The starting design is a 64-residue minibinder that lays two helices against an archaeal NADH dehydrogenase. Every contact and outcome here reflects how a structure prediction sees the interface, not a laboratory measurement.

Target: MLNTIHRTHSPDMILLTGATGFIGSRVLQALSLKNLQVRCLARKQKTSDNPNITYMTGDALDRNSLVAATKGVDTVYYFIHMMGNQPKGEQKRFDVLDRTAIENMVEACKINGVKRIIHLTGMRNPNEKLSHHLKSRKEVEDIIRNSGIDYTIFRASVIIGRGGAAFDILDTVVKKFPVIPVLDWEDTQVQPIFIDDVIKYLVECLGKKETVNKCFDIGCSQVLTYKELIQQYAEELGLKRTFIRIPGSWHRISSMVLGKLSPVDPNVVYWLIESLQNNMVCELNDLNKIFGFEPVSFKESLRRSIIRNNALIR

Starting binder: SEELDRFEREEERIHALMEDVIREYAEMTADEENPEQRFRDDMAMLEEFKQAIAAWFARERAAQ

The binder's helix 1 runs from K176 and P178 on the target to a helical surface carrying M256, V257, K260 and L261. Helix 2 covers a hydrophobic patch including the target's V179, P181, I246 and W250, and ends near K240. Throughout, three-digit positions belong to the target and the rest to the binder.

## Trial 1: position 45

What does M45->Q do in helix 2?

Result: It is predicted to weaken binding. M45 rests against I246, G248 and W250. Glutamine keeps W250 and hydrogen-bonds to the backbone of P247 and S249, but these bonds apparently do not repay the lost nonpolar packing.

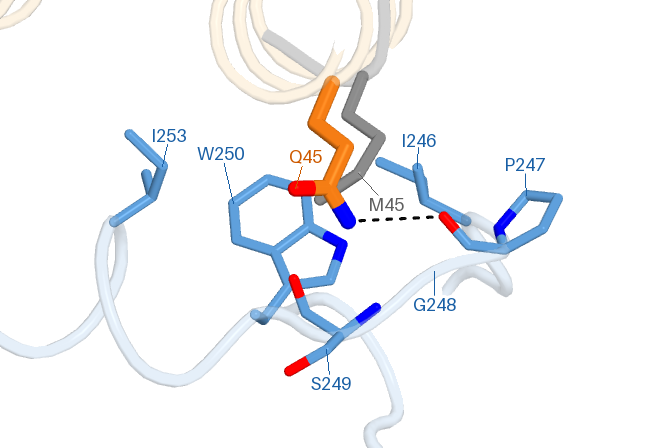
M45->Q near target I246–W250 and I253, with the old side chain gray, the new one orange and target residues blue. Each close-up shows one of several predicted models, with close polar atoms joined by dashes; the description keeps to bonds found in a majority of the models.

## Trial 2: position 60

How does E60->R fare near the end of helix 2?

Result: Predicted affinity is far lower. E60 forms a salt bridge with K240, and arginine would bring a positive charge to that lysine. Repulsion is a plausible cause, though the variant cannot be placed reliably.

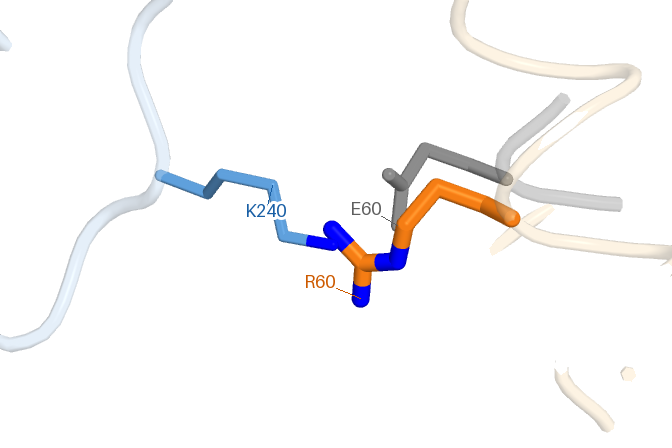
E60->R beside target K240, with the variant laid onto the parent's pose.

## Trial 3: position 48

What follows from E48->W, midway along helix 2?

Result: The substitution is predicted to be very damaging. E48 lies against I246, whereas the tryptophan variant has no dependable placement. The large ring may not fit, even beside a hydrophobic neighbour.

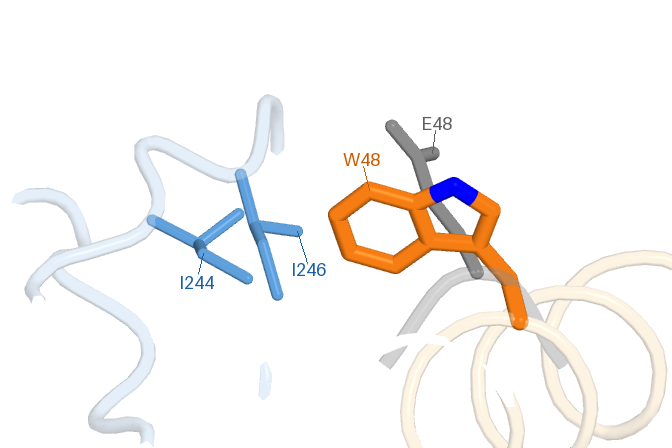
E48->W with target I244 and I246.

## Trial 4: positions 49 and 52

What happens with F49->T/A52->I in helix 2?

Result: This pair is predicted to bind much worse, and its docking is uncertain. F49 sits among F177, V179, P181, I246 and W250, while A52 only grazes V179 and I244. Removing the ring probably hollows out the interface, but the two effects cannot be separated.

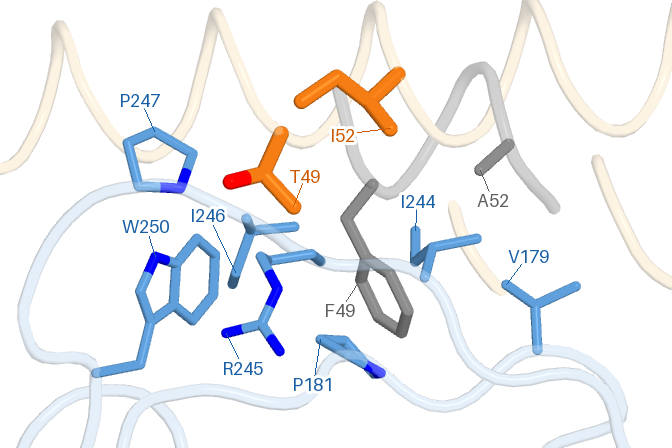
F49->T/A52->I among target V179, P181, I244–P247 and W250.

## Trial 5: position 18

Does M18->I in helix 1 make a difference?

Result: It is predicted to strengthen binding, and this variant replaces the starting design as the parent. M18 just brushes V257, and isoleucine makes no lasting target contact. Elsewhere, I53 gains P178, while E60 loses its packing against K240 but keeps the salt bridge. These contacts do not readily explain the gain.

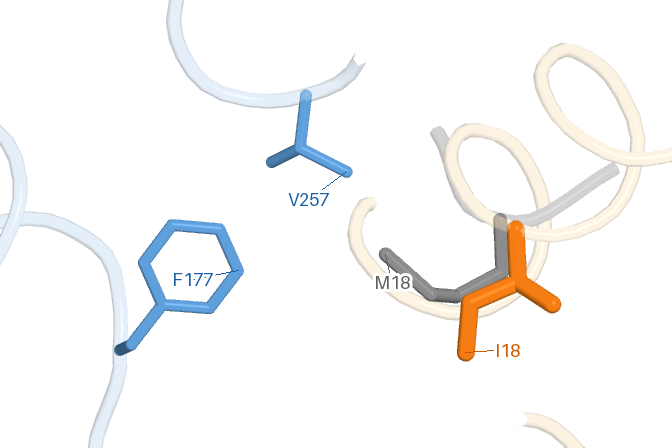
M18->I near target F177 and V257.

## Trial 6: positions 25 and 48

What about Y25->K/E48->Q, one substitution in each helix?

Result: The pair is predicted to be tolerated, with no clear gain, so the parent stays. Lysine leans on M256, which Y25 hardly reaches, and glutamine preserves the contact with I246. The negative charge at position 48 therefore seems dispensable.

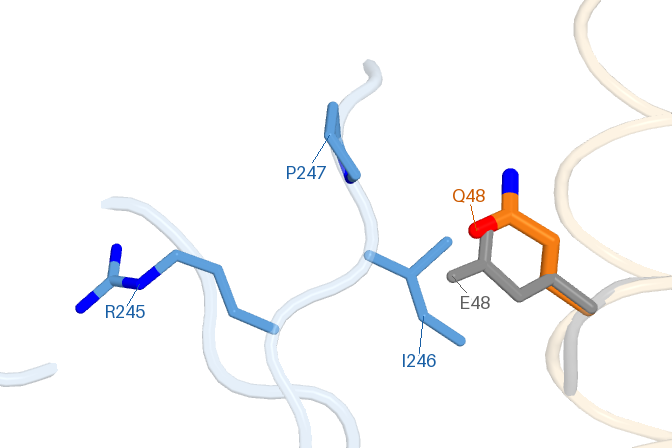
E48->Q beside target R245, I246 and P247.

## Trial 7: positions 17 and 20

How does L17->K/D20->Y in helix 1 compare?

Result: Binding is predicted to weaken sharply, and no trustworthy pose emerges. In the parent, L17 nestles among F177, V257 and L261, and D20 skims K260. Burying a charge in that hydrophobic cluster is likely costly, although the tyrosine may contribute.

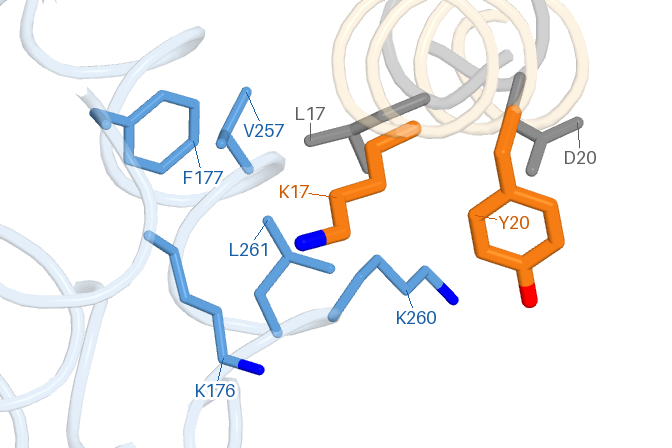
L17->K/D20->Y with target K176, F177, V257, K260 and L261.

## Trial 8: positions 13 and 32

What comes of R13->Y/E32->Y, in helix 1 and the connecting loop?

Result: Together they are predicted to be very harmful. Y13 retains arginine's hydrogen bond to the K176 backbone and adds contact with P178. Y32 still touches R252 but cannot form glutamate's salt bridge. Farther away, I53 leaves P178, W56 leaves K240, and the E60–K240 bridge breaks. The lost charge pairs may outweigh the added aromatic contact.

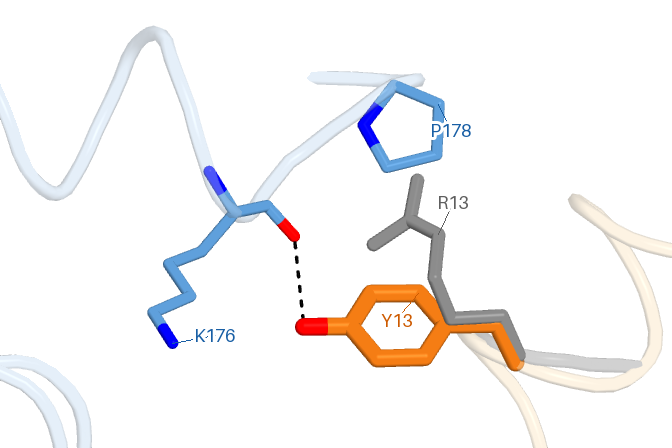
R13->Y near target K176 and P178, with the parent laid onto the new pose.

## Trial 9: positions 32 and 60

And E32->D/E60->A, in the loop and helix 2?

Result: The variant is predicted to bind far worse. Aspartate maintains the salt bridge to R252, though without glutamate's packing, and alanine gives up K240. Other contacts rearrange, with L17 losing F177, M45 trading I246 for I253, and F49 losing V179. Alongside trial 2, this suggests that E60 matters, without clearing D32 of a role.

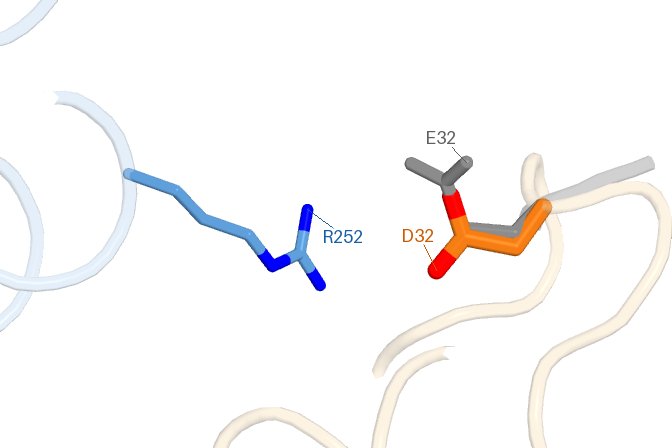
E32->D beside target R252, with the parent laid onto the new pose.

## Trial 10: position 45

What is the effect of M45->S in helix 2?

Result: Predicted affinity is lower. Serine hydrogen-bonds to the P247 backbone and touches W250, but lacks methionine's packing against I246, G248 and S249. Two polar residues of different lengths now point to a preference for nonpolar surface here.

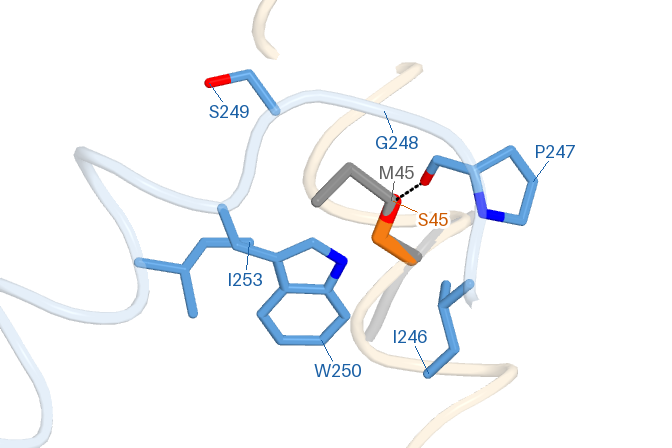
M45->S near target I246–W250 and I253.

## Trial 11: positions 49 and 53

How does helix 2 take F49->I/I53->T?

Result: The combination is predicted to be damaging. I49 holds on to P181, I246 and W250 but misses F177 and V179, which the ring reaches. T53 is left at the edge of V179, where isoleucine covers both it and P178. A new contact between A52 and I244 seems too little to offset the thinner packing.

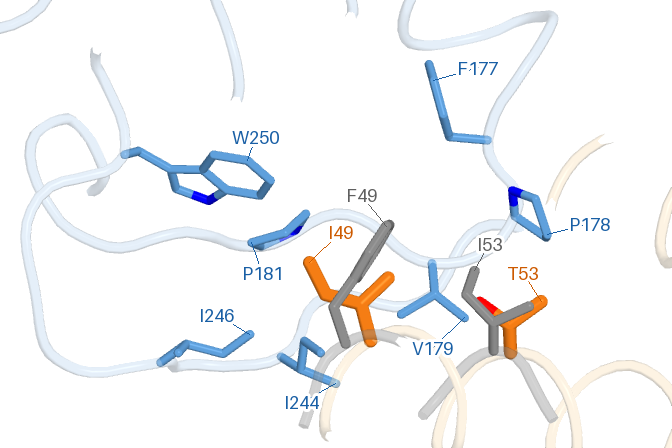
F49->I/I53->T among target F177–V179, P181, I244, I246 and W250.

## Trial 12: positions 42 and 49

What does D42->N/F49->Y do in the same helix?

Result: It is predicted to be advantageous, and both substitutions join the parent. N42 stays against I253 and adds a hydrogen bond to W250. Y49 bonds to the V179 backbone and contacts V179, P181 and I244, giving up F177, I246 and W250.

The binder also shifts. E10 pairs with K176, I14 moves from P178 to F177, and I18 reaches V257, while R13 loses its backbone bond and L17 leaves F177. Either new hydrogen bond, or the altered seating, could underlie the gain.

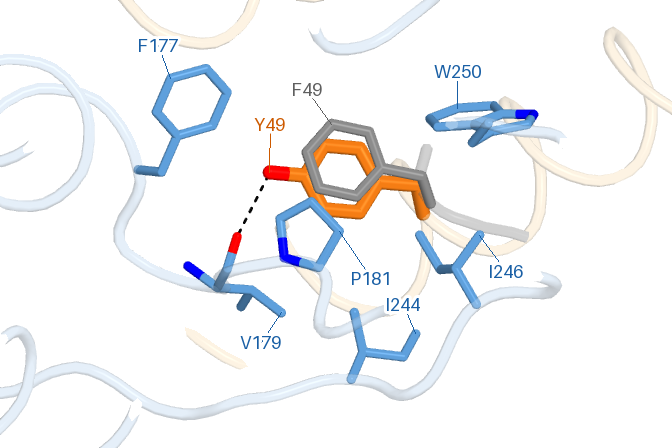
F49->Y among target F177, V179, P181, I244, I246 and W250.

## Trial 13: position 10

Does E10->M, early in helix 1, change anything?

Result: It is predicted to be harmless but no better, and is not kept. The salt bridge with K176 gives way to packing against P178. E11 gains a hydrogen bond to the V179 backbone, while contacts such as I18 with V257 disappear. Gains and losses appear to cancel.

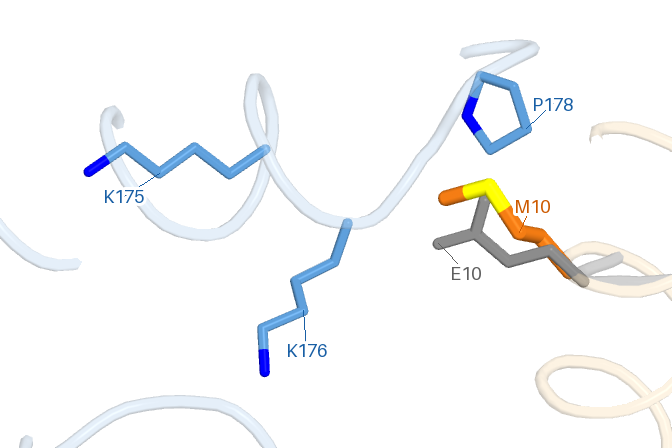
E10->M near target K175, K176 and P178, with the parent laid onto the new pose.

## Trial 14: position 11

What happens next door, with E11->N?

Result: Predicted affinity is higher, making this the new parent. Like glutamate, asparagine rests on P178, and it also hydrogen-bonds to the K176 backbone. F7 gains contact with K176 too. An amide can donate a hydrogen bond where a carboxylate cannot, which may explain the preference.

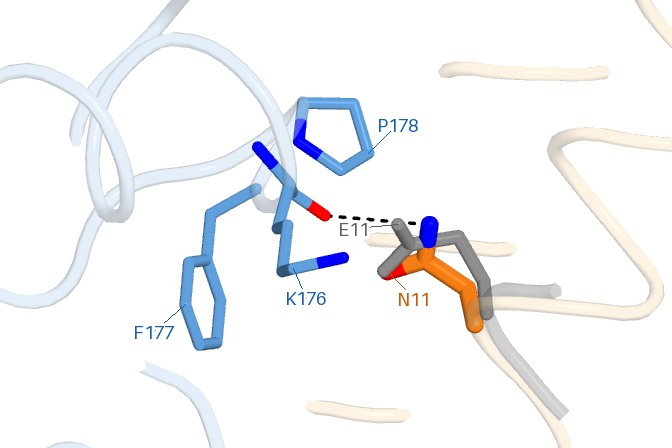
E11->N beside target K176, F177 and P178.

## Trial 15: position 57

How does F57->Y fare, late in helix 2?

Result: It is predicted to bind worse, so F57 stays. Phenylalanine sits against P178, but tyrosine makes only glancing contact, and F7 loses R241. Unlike the hydroxyl at position 49, this one shows no bonding partner on the target and may simply displace the ring.

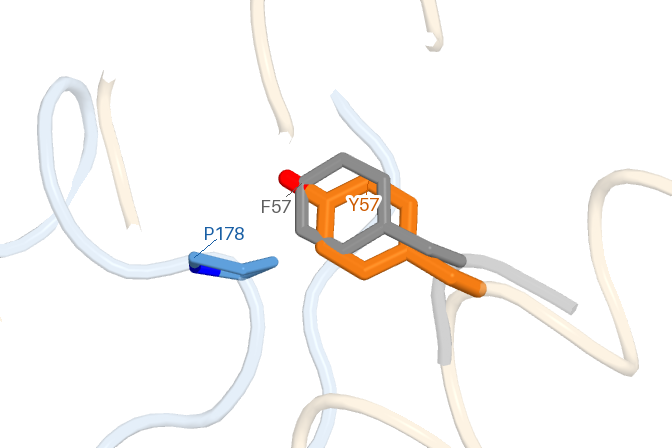
F57->Y beside target P178.

## The resulting design

The best design carries E11->N/M18->I/D42->N/F49->Y. It is predicted to bind far better than the start, with a confidently modelled interface.

Final binder: SEELDRFERENERIHALIEDVIREYAEMTADEENPEQRFRDNMAMLEEYKQAIAAWFARERAAQ

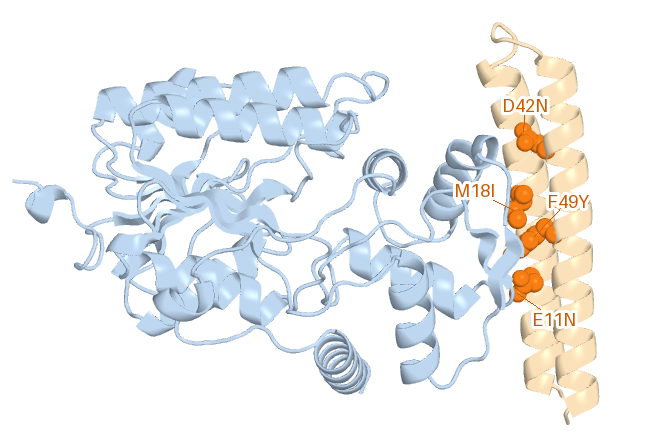
The whole final complex, with the target pale blue, the binder pale orange and side chains that differ from the start as orange spheres.

## What does this target want from a binder?

The predictions favor a broad hydrophobic face. On helix 1, I14, L17, I18 and V21 cover the target's F177 and its helix from W250 to L261. On helix 2, they favor a long nonpolar residue at 45, an aromatic ring at 49, and I53, W56 and F57 around the target's P178 and V179.

Neutral hydrogen-bonding groups are favored where they also pack: N11 against the target's K176 backbone and, tested only together, N42 against W250 and Y49 against V179. At the rim, the preference is for glutamate at 60, facing K240. Positions 10, 25 and 48 allow some variation.

The predictions argue against polar replacements at 45, tryptophan at 48, tyrosine at 57 and a positive charge at 60. Less directly, the paired trials warn against a charge at 17, smaller side chains at 49 and 53, and replacing the glutamate at 32.